# Nanobody substitutions against a Penicillium ketoreductase domain protein

The target is a ketoreductase (KR) domain-containing protein from Penicillium.

Target sequence: MVLSKPDDAPVQKLFDLTGKVVAITGGGRGIGLAVATAYAEAGAKIALLYRTTATTPKTTEELACKYQAQARAYQADVTKPEKISMAINTVAEDFG

Starting nanobody, numbered sequentially along the chain: QVQLVESGGGLVQVGGSLRLSCVVSGSISDNYYLGWYRQAPGKRREMVADIFPGGYAQYAGSVKGRFTISRDNAKKTSYLQMNNVKPEDTGVYYCRLLGDGPYWGQGTQVTVSS

This is the structural model for those sequences.
Amino acid sequence: MVLSKPDDAPVQKLFDLTGKVVAITGGGRGIGLAVATAYAEAGAKIALLYRTTATTPKTTEELACKYQAQARAYQADVTKPEKISMAINTVAEDFG
Amino acid sequence: QVQLVESGGGLVQVGGSLRLSCVVSGSISDNYYLGWYRQAPGKRREMVADIFPGGYAQYAGSVKGRFTISRDNAKKTSYLQMNNVKPEDTGVYYCRLLGDGPYWGQGTQVTVSS
């Protein structure tokens, strides 16, 4: 029988994404934005890929400022594999 | 149609300063943001800094504290103030609109000499 208390840090360790880059499609609104926000709180660098939601760059700025996180928005037609590949390569270049 | 023109490059001594400009012309959406990139000979192009429409700036670690990006929305111009330059800052500097597809300028050469 293990008698130690749960370590308060396990949740923080499981959600510590410092140094990681996360690319999220549809992240400018709704559930995608909520997910992006959670990753930013966990220390991740955020790439928001969007197709049509024109407010995404401004929403990304607000997220970056609020959490002091690196975040960038990338317009790409995610239904086309070549456009996704180009966007991912650009993300990799930008977050280096 | 959008065009970007960089200027202000040239020769600068180690430890010196240089200010680059990027003039954006054509139709621009309200929420574009702009990045500065550089490419040294034989190396991949890398982001140096970018700036959001509202003025929030982000920097590569190698230039943080030495370079400052700014924008003048009335003039459709971004500036990259390069201070305390190092030999590794040598390269062609490009500006690019982020968020609206890959609009690049032709670049301006910066050479850091001792």

All structures and effects on binding described here come from computation, not experiment.

## Alanine in place of Asp50 and Gly99

With alanine in place of both Asp50 and Gly99, the nanobody is a far poorer predicted binder. In the starting design, Asp50 in CDR2 forms a salt bridge with target Arg72, and the Gly99 backbone in CDR3 hydrogen-bonds to target Tyr50. Losing the charge pair is a plausible cause, but the mutant cannot be placed reliably and neither substitution is tested alone. The starting sequence remains the working design.

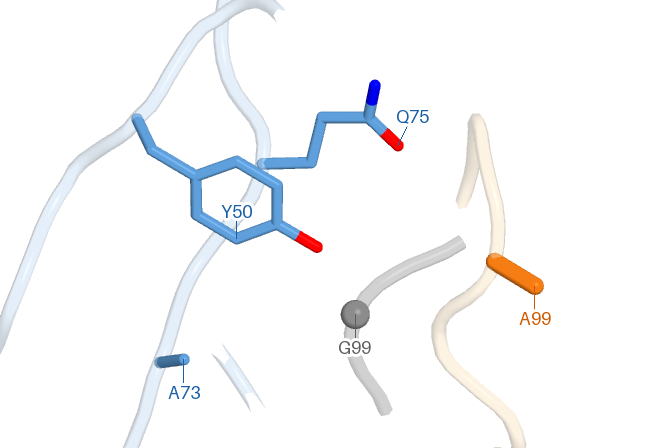
Alanine (new, orange) in place of Gly99 (old, gray), overlaid on the earlier pose with target Tyr50, Ala73 and Gln75 (blue). Dashes in these pictures mark polar contacts in a single prediction; the discussion ignores those that don't recur across predictions.

## Phenylalanine in place of Tyr33, isoleucine in place of Pro102

This pair is predicted to be helpful and enters the working design. The CDR1 ring, now without its hydroxyl, shifts from target Pro57 and Ala73 to Arg72 and Ala73. In CDR3, Ile102 rests against target Thr90, whereas proline had no stable partner. Binder Asn31 also gains contacts with target Ala54 and Pro57. Either substitution could account for the gain.

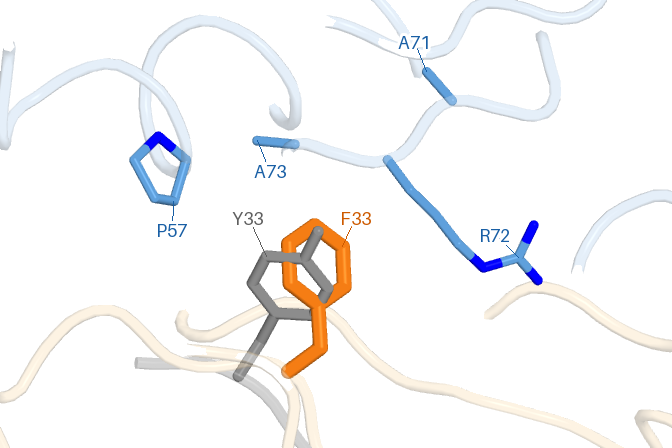
Phenylalanine in place of Tyr33, with target Pro57, Arg72 and Ala73.

## Isoleucine in place of Leu34, glycine in place of Phe52, threonine in place of Gly54

The modelled interface improves, and all three substitutions are kept. In CDR2, removing the Phe52 ring gives up packing against target Thr60, Glu61, Ala64 and Ala71. Thr54 retains the backbone hydrogen bond to target Glu61, adds one through its hydroxyl and leans on target Lys58. Binder Phe33 now reaches target Pro57 and Glu61, suggesting that glycine frees room beside this helix. Position 34 in CDR1 has no steady target contact before or after.

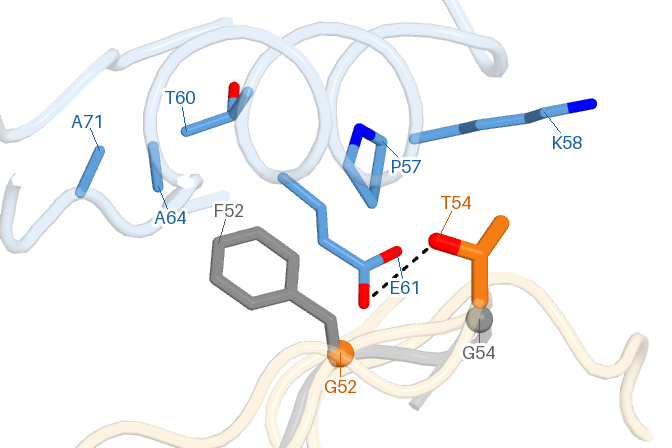
Glycine in place of Phe52 and threonine in place of Gly54, with target Lys58, Thr60, Glu61 and Ala64.

## Valine in place of Phe33, tyrosine in place of Pro53

This mutant ranks far lower and is dropped. Phe33 spans target Pro57, Thr60 and Glu61 on the helix and Arg72 and Ala73 on the strand, while the shorter valine reaches only Arg72. In CDR2, Tyr53 trades proline's packing against target Pro57 and Glu61 for a backbone hydrogen bond to Glu61. Reduced coverage of the helix probably underlies the decline.

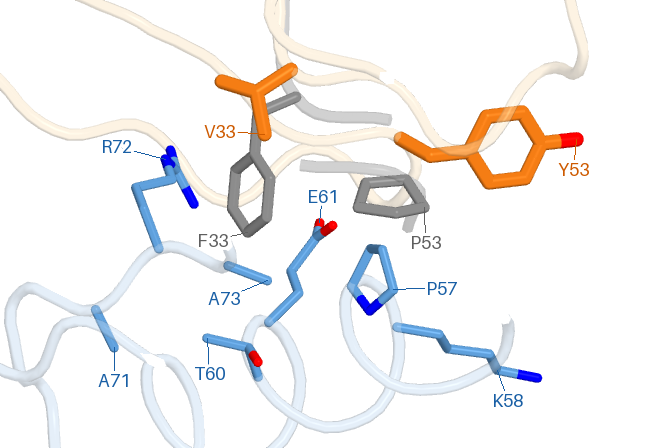
Valine in place of Phe33 and tyrosine in place of Pro53, with target Pro57, Glu61 and Arg72.

## Proline in place of Asn31, arginine in place of Gly52

These substitutions are computed to be strongly unfavorable together and are not kept. Asn31 in CDR1 had hydrogen-bonded to the target backbone at Ala54 and Lys58, and Gly52 had only grazed target Glu61. Proline cannot donate such bonds and arginine may crowd the helix, although the mutant yields no dependable pose to support either explanation.

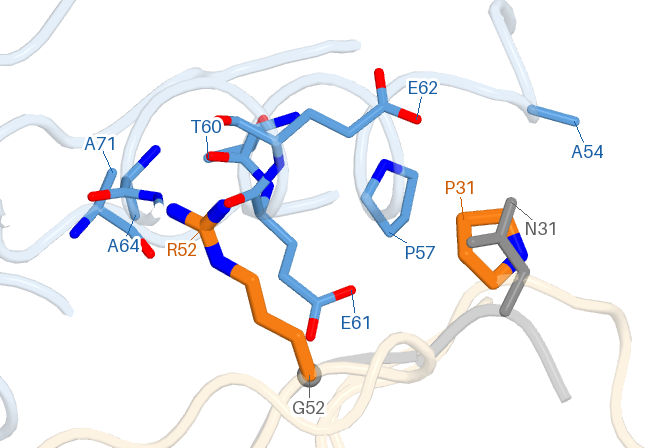
Proline in place of Asn31 and arginine in place of Gly52, overlaid on the earlier pose with target Ala54, Pro57 and Glu61.

## Tryptophan in place of Phe33, threonine in place of Ile102

The mutant ranks higher and becomes the working design. Trp33 keeps phenylalanine's packing partners and adds a hydrogen bond to the backbone of target Pro57. Position 102 moves from target Thr90 to Met86. Nearby in CDR3, Leu98 and Asp100 gain backbone-to-backbone hydrogen bonds with target Gln75, pairing the loop with the strand. This comparison alone does not separate the two substitutions.

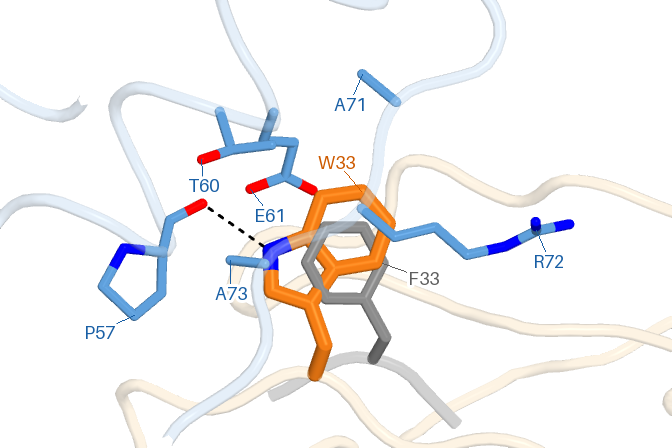
Tryptophan in place of Phe33, with target Pro57, Thr60, Glu61, Arg72 and Ala73.

## Leucine in place of Asn31, lysine in place of Thr54, valine in place of Tyr56

This combination is predicted to be very harmful and is discarded. In the working design, the Asn31 and Thr54 side chains hydrogen-bond to target Ala54 and Glu61, respectively, and Tyr56 in CDR2 lies along target Glu61, Ala64 and Cys65. Losing the short polar groups and the broad ring could each matter, but the mutant's placement is too uncertain to tell.

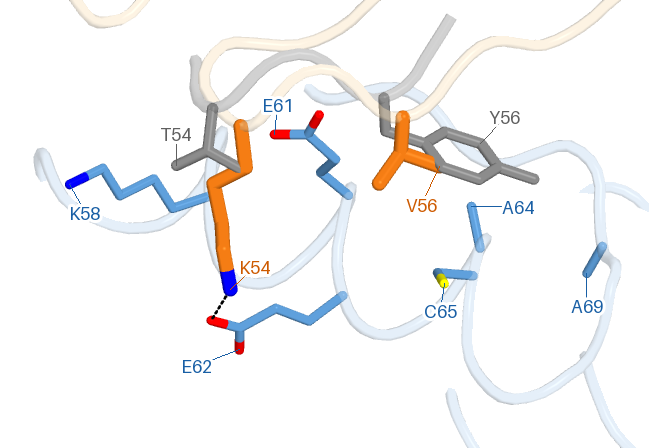
Lysine in place of Thr54 and valine in place of Tyr56, with target Lys58, Glu61, Ala64 and Cys65.

## Tryptophan in place of Asn31, tyrosine in place of Asp100

The modelled interface deteriorates sharply, so the working design stands. Trp31 still meets target Pro57 but lacks the hydrogen bond to Ala54. Tyr100 only brushes target Gln75, losing aspartate's backbone pairing there and its salt bridge with target Lys83. The added aromatic bulk apparently does not compensate for these polar contacts.

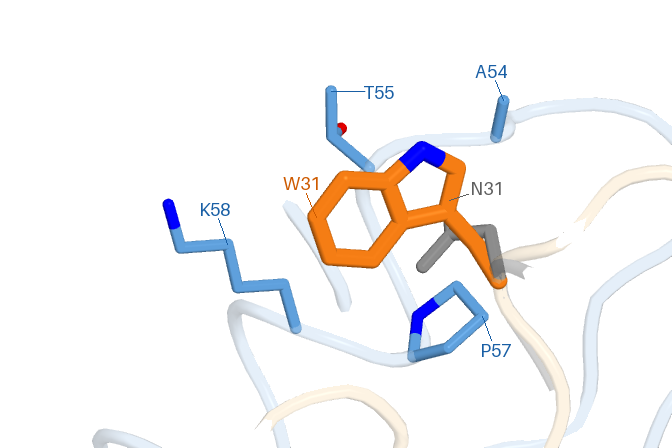
Tryptophan in place of Asn31, with target Ala54, Pro57 and Lys58.

## Serine in place of Gly52

Serine in place of Gly52 is computed to be unfavorable, and glycine stays. The hydroxyl gains a hydrogen bond to target Glu61, but binder Pro53 loses its packing against that residue. Binder Thr54 also loses its backbone bond to Glu61 and its contact with target Lys58. Even a small side chain here seems to displace its neighbors.

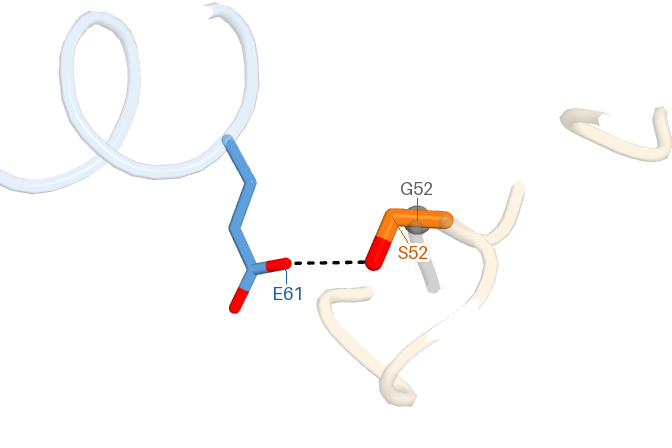
Serine in place of Gly52, with target Glu61.

## Lysine in place of Pro53, glutamate in place of Asp100

This mutant is a much poorer predicted binder and is set aside. Pro53 had nestled against target Pro57, Lys58 and Glu61, while Asp100 engaged target Gln75 and Lys83. Lysine may loosen CDR2 or repel target Lys58, and glutamate keeps the charge but extends its reach. With no reliable pose, the cause remains open.

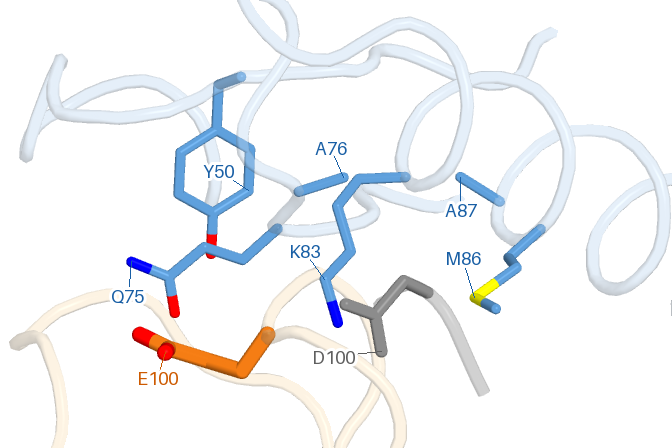
Glutamate in place of Asp100, overlaid on the earlier pose with target Gln75 and Lys83.

## Tryptophan in place of Asp50, methionine in place of Leu98, serine in place of Gly101

The triple mutant ranks far lower and is not carried forward. Trp50 lies against target Gln70 and Arg72 but cannot form aspartate's salt bridge. Met98 preserves leucine's contacts with the target strand, and Ser101 in CDR3 loses only a glancing contact with target Thr90. The missing charge pair is the likeliest explanation, though it is not isolated.

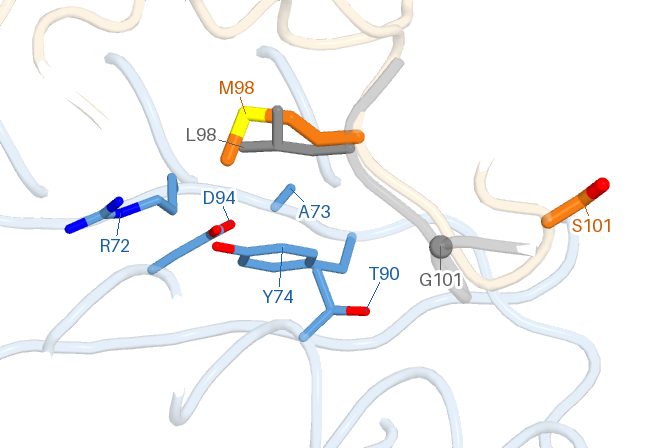
Methionine in place of Leu98 and serine in place of Gly101, with target Arg72, Tyr74 and Thr90.

## Arginine in place of Thr54

Arginine in place of Thr54 is predicted to be harmless but brings no clear gain, so threonine stays. The backbone bond to target Glu61 persists, and a salt bridge forms with target Glu62. That benefit may be offset by the lost hydroxyl bond and the nearby positive charge of target Lys58.

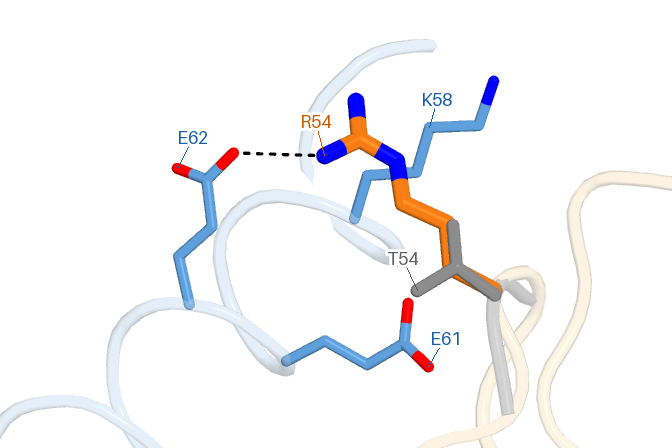
Arginine in place of Thr54, with target Lys58, Glu61 and Glu62.

## Lysine in place of Trp33, asparagine in place of Tyr56, valine in place of Leu98

Together these are computed to be highly unfavorable, and none is kept. Trp33 had bridged the target's helix and strand, Tyr56 had covered the helix, and Leu98 had lain against target Arg72 and Tyr74. Smaller or more polar replacements presumably remove much of this nonpolar packing, though no trustworthy arrangement emerges for the mutant.

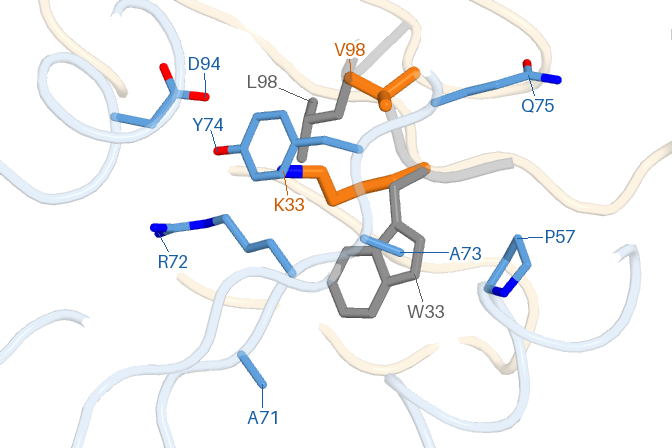
Lysine in place of Trp33 and valine in place of Leu98, overlaid on the earlier pose with target Pro57, Arg72 and Tyr74.

## Leucine in place of Pro53

With leucine in place of Pro53, the modelled interface deteriorates greatly, and proline is retained. Leu53 makes a backbone hydrogen bond to target Glu61 but loses proline's packing against the helix. Farther away, binder Trp33, Thr54 and Leu98 lose their packing with target Ala73, Lys58 and Tyr74, respectively. Proline's rigid ring probably sets a loop shape that supports the wider fit.

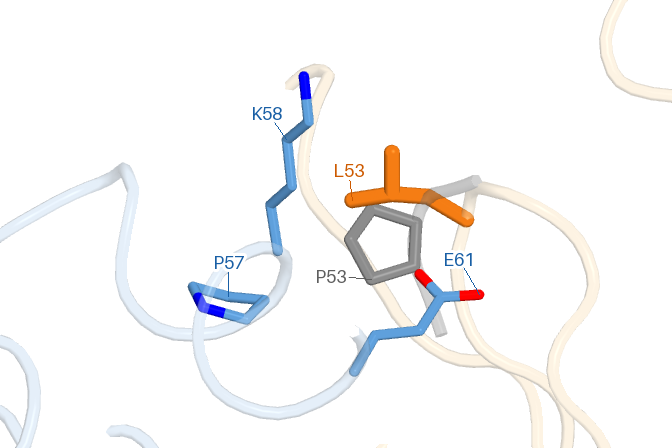
Leucine in place of Pro53, with target Pro57, Lys58 and Glu61.

## Histidine in place of Gly55, leucine in place of Gly99

This pair is predicted to be harmful, leaving the working design unchanged. His55 in CDR2 keeps the backbone bond to target Glu61. Leu99 presses against target Gln75, whereas glycine lightly touched Tyr74, Gln75, Ala87 and Thr90. These contacts do not explain the decline, although either loop may need glycine's backbone freedom.

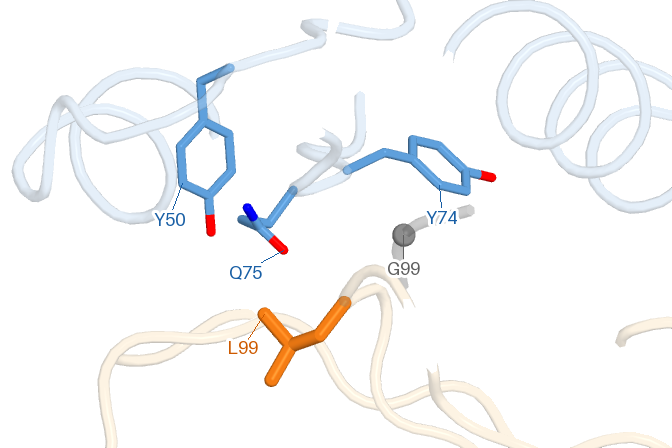
Leucine in place of Gly99, with target Tyr50, Tyr74 and Gln75.

## Phenylalanine in place of Trp33

Phenylalanine in place of Trp33 gives a better predicted binder and is adopted. The ring keeps the same packing partners but loses the hydrogen bond to target Pro57, and binder Asn31 loses its contacts with target Ala54 and Pro57. The contacts therefore do not account for the gain. This mutant differs from the earlier, lower-ranked working design only by threonine in place of Ile102, which points to threonine as the helpful substitution when it arrived with Trp33.

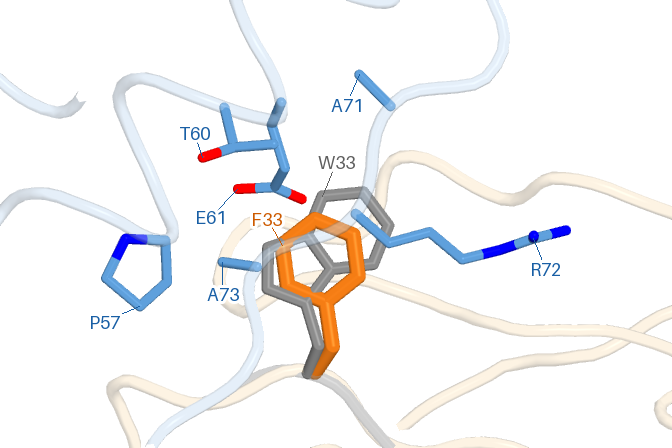
Phenylalanine in place of Trp33, with target Pro57, Thr60, Glu61, Arg72 and Ala73.

## The combined substitutions

The best design overall ranks far higher than the start and has a confidently predicted interface. It carries phenylalanine in place of Tyr33, isoleucine in place of Leu34, glycine in place of Phe52, and threonine in place of both Gly54 and Pro102.

Final sequence: QVQLVESGGGLVQVGGSLRLSCVVSGSISDNYFIGWYRQAPGKRREMVADIGPTGYAQYAGSVKGRFTISRDNAKKTSYLQMNNVKPEDTGVYYCRLLGDGTYWGQGTQVTVSS

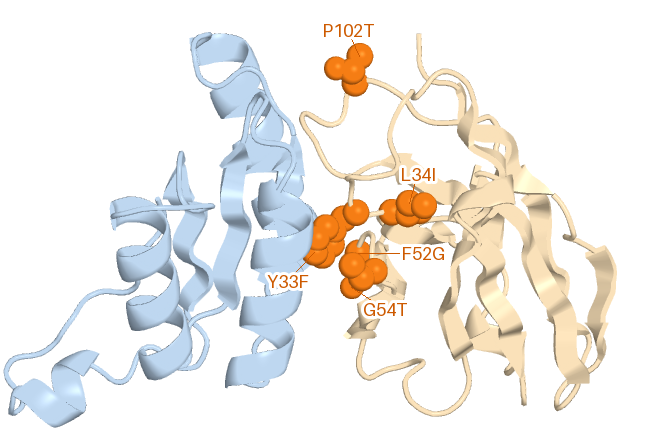
The final complex, with the target pale blue, the binder pale orange and side chains that differ from the start as orange spheres.

The predictions favor an aromatic ring at binder position 33, preferably phenylalanine, spanning the target's helix and strand. Around target Glu61, they favor a compact CDR2 with Gly52, rigid Pro53, Gly55 and aromatic Tyr56, while position 54 accepts threonine or arginine. Acidic Asp50 and Asp100 complement target Arg72 and Lys83, nonpolar Leu98 lies along the strand, and threonine is preferred to isoleucine at position 102. Framework Tyr37, Met47 and Gln58 contribute modelled contacts but are never varied.

The clearest things to avoid are adding a side chain at position 52 and replacing Pro53. Removing the aspartates or interface rings, replacing Asn31, or enlarging Gly55 and Gly99 is also disfavored, though only in combined mutants. An extra hydrogen bond does not ensure stronger predicted binding, particularly when it disturbs neighboring packing.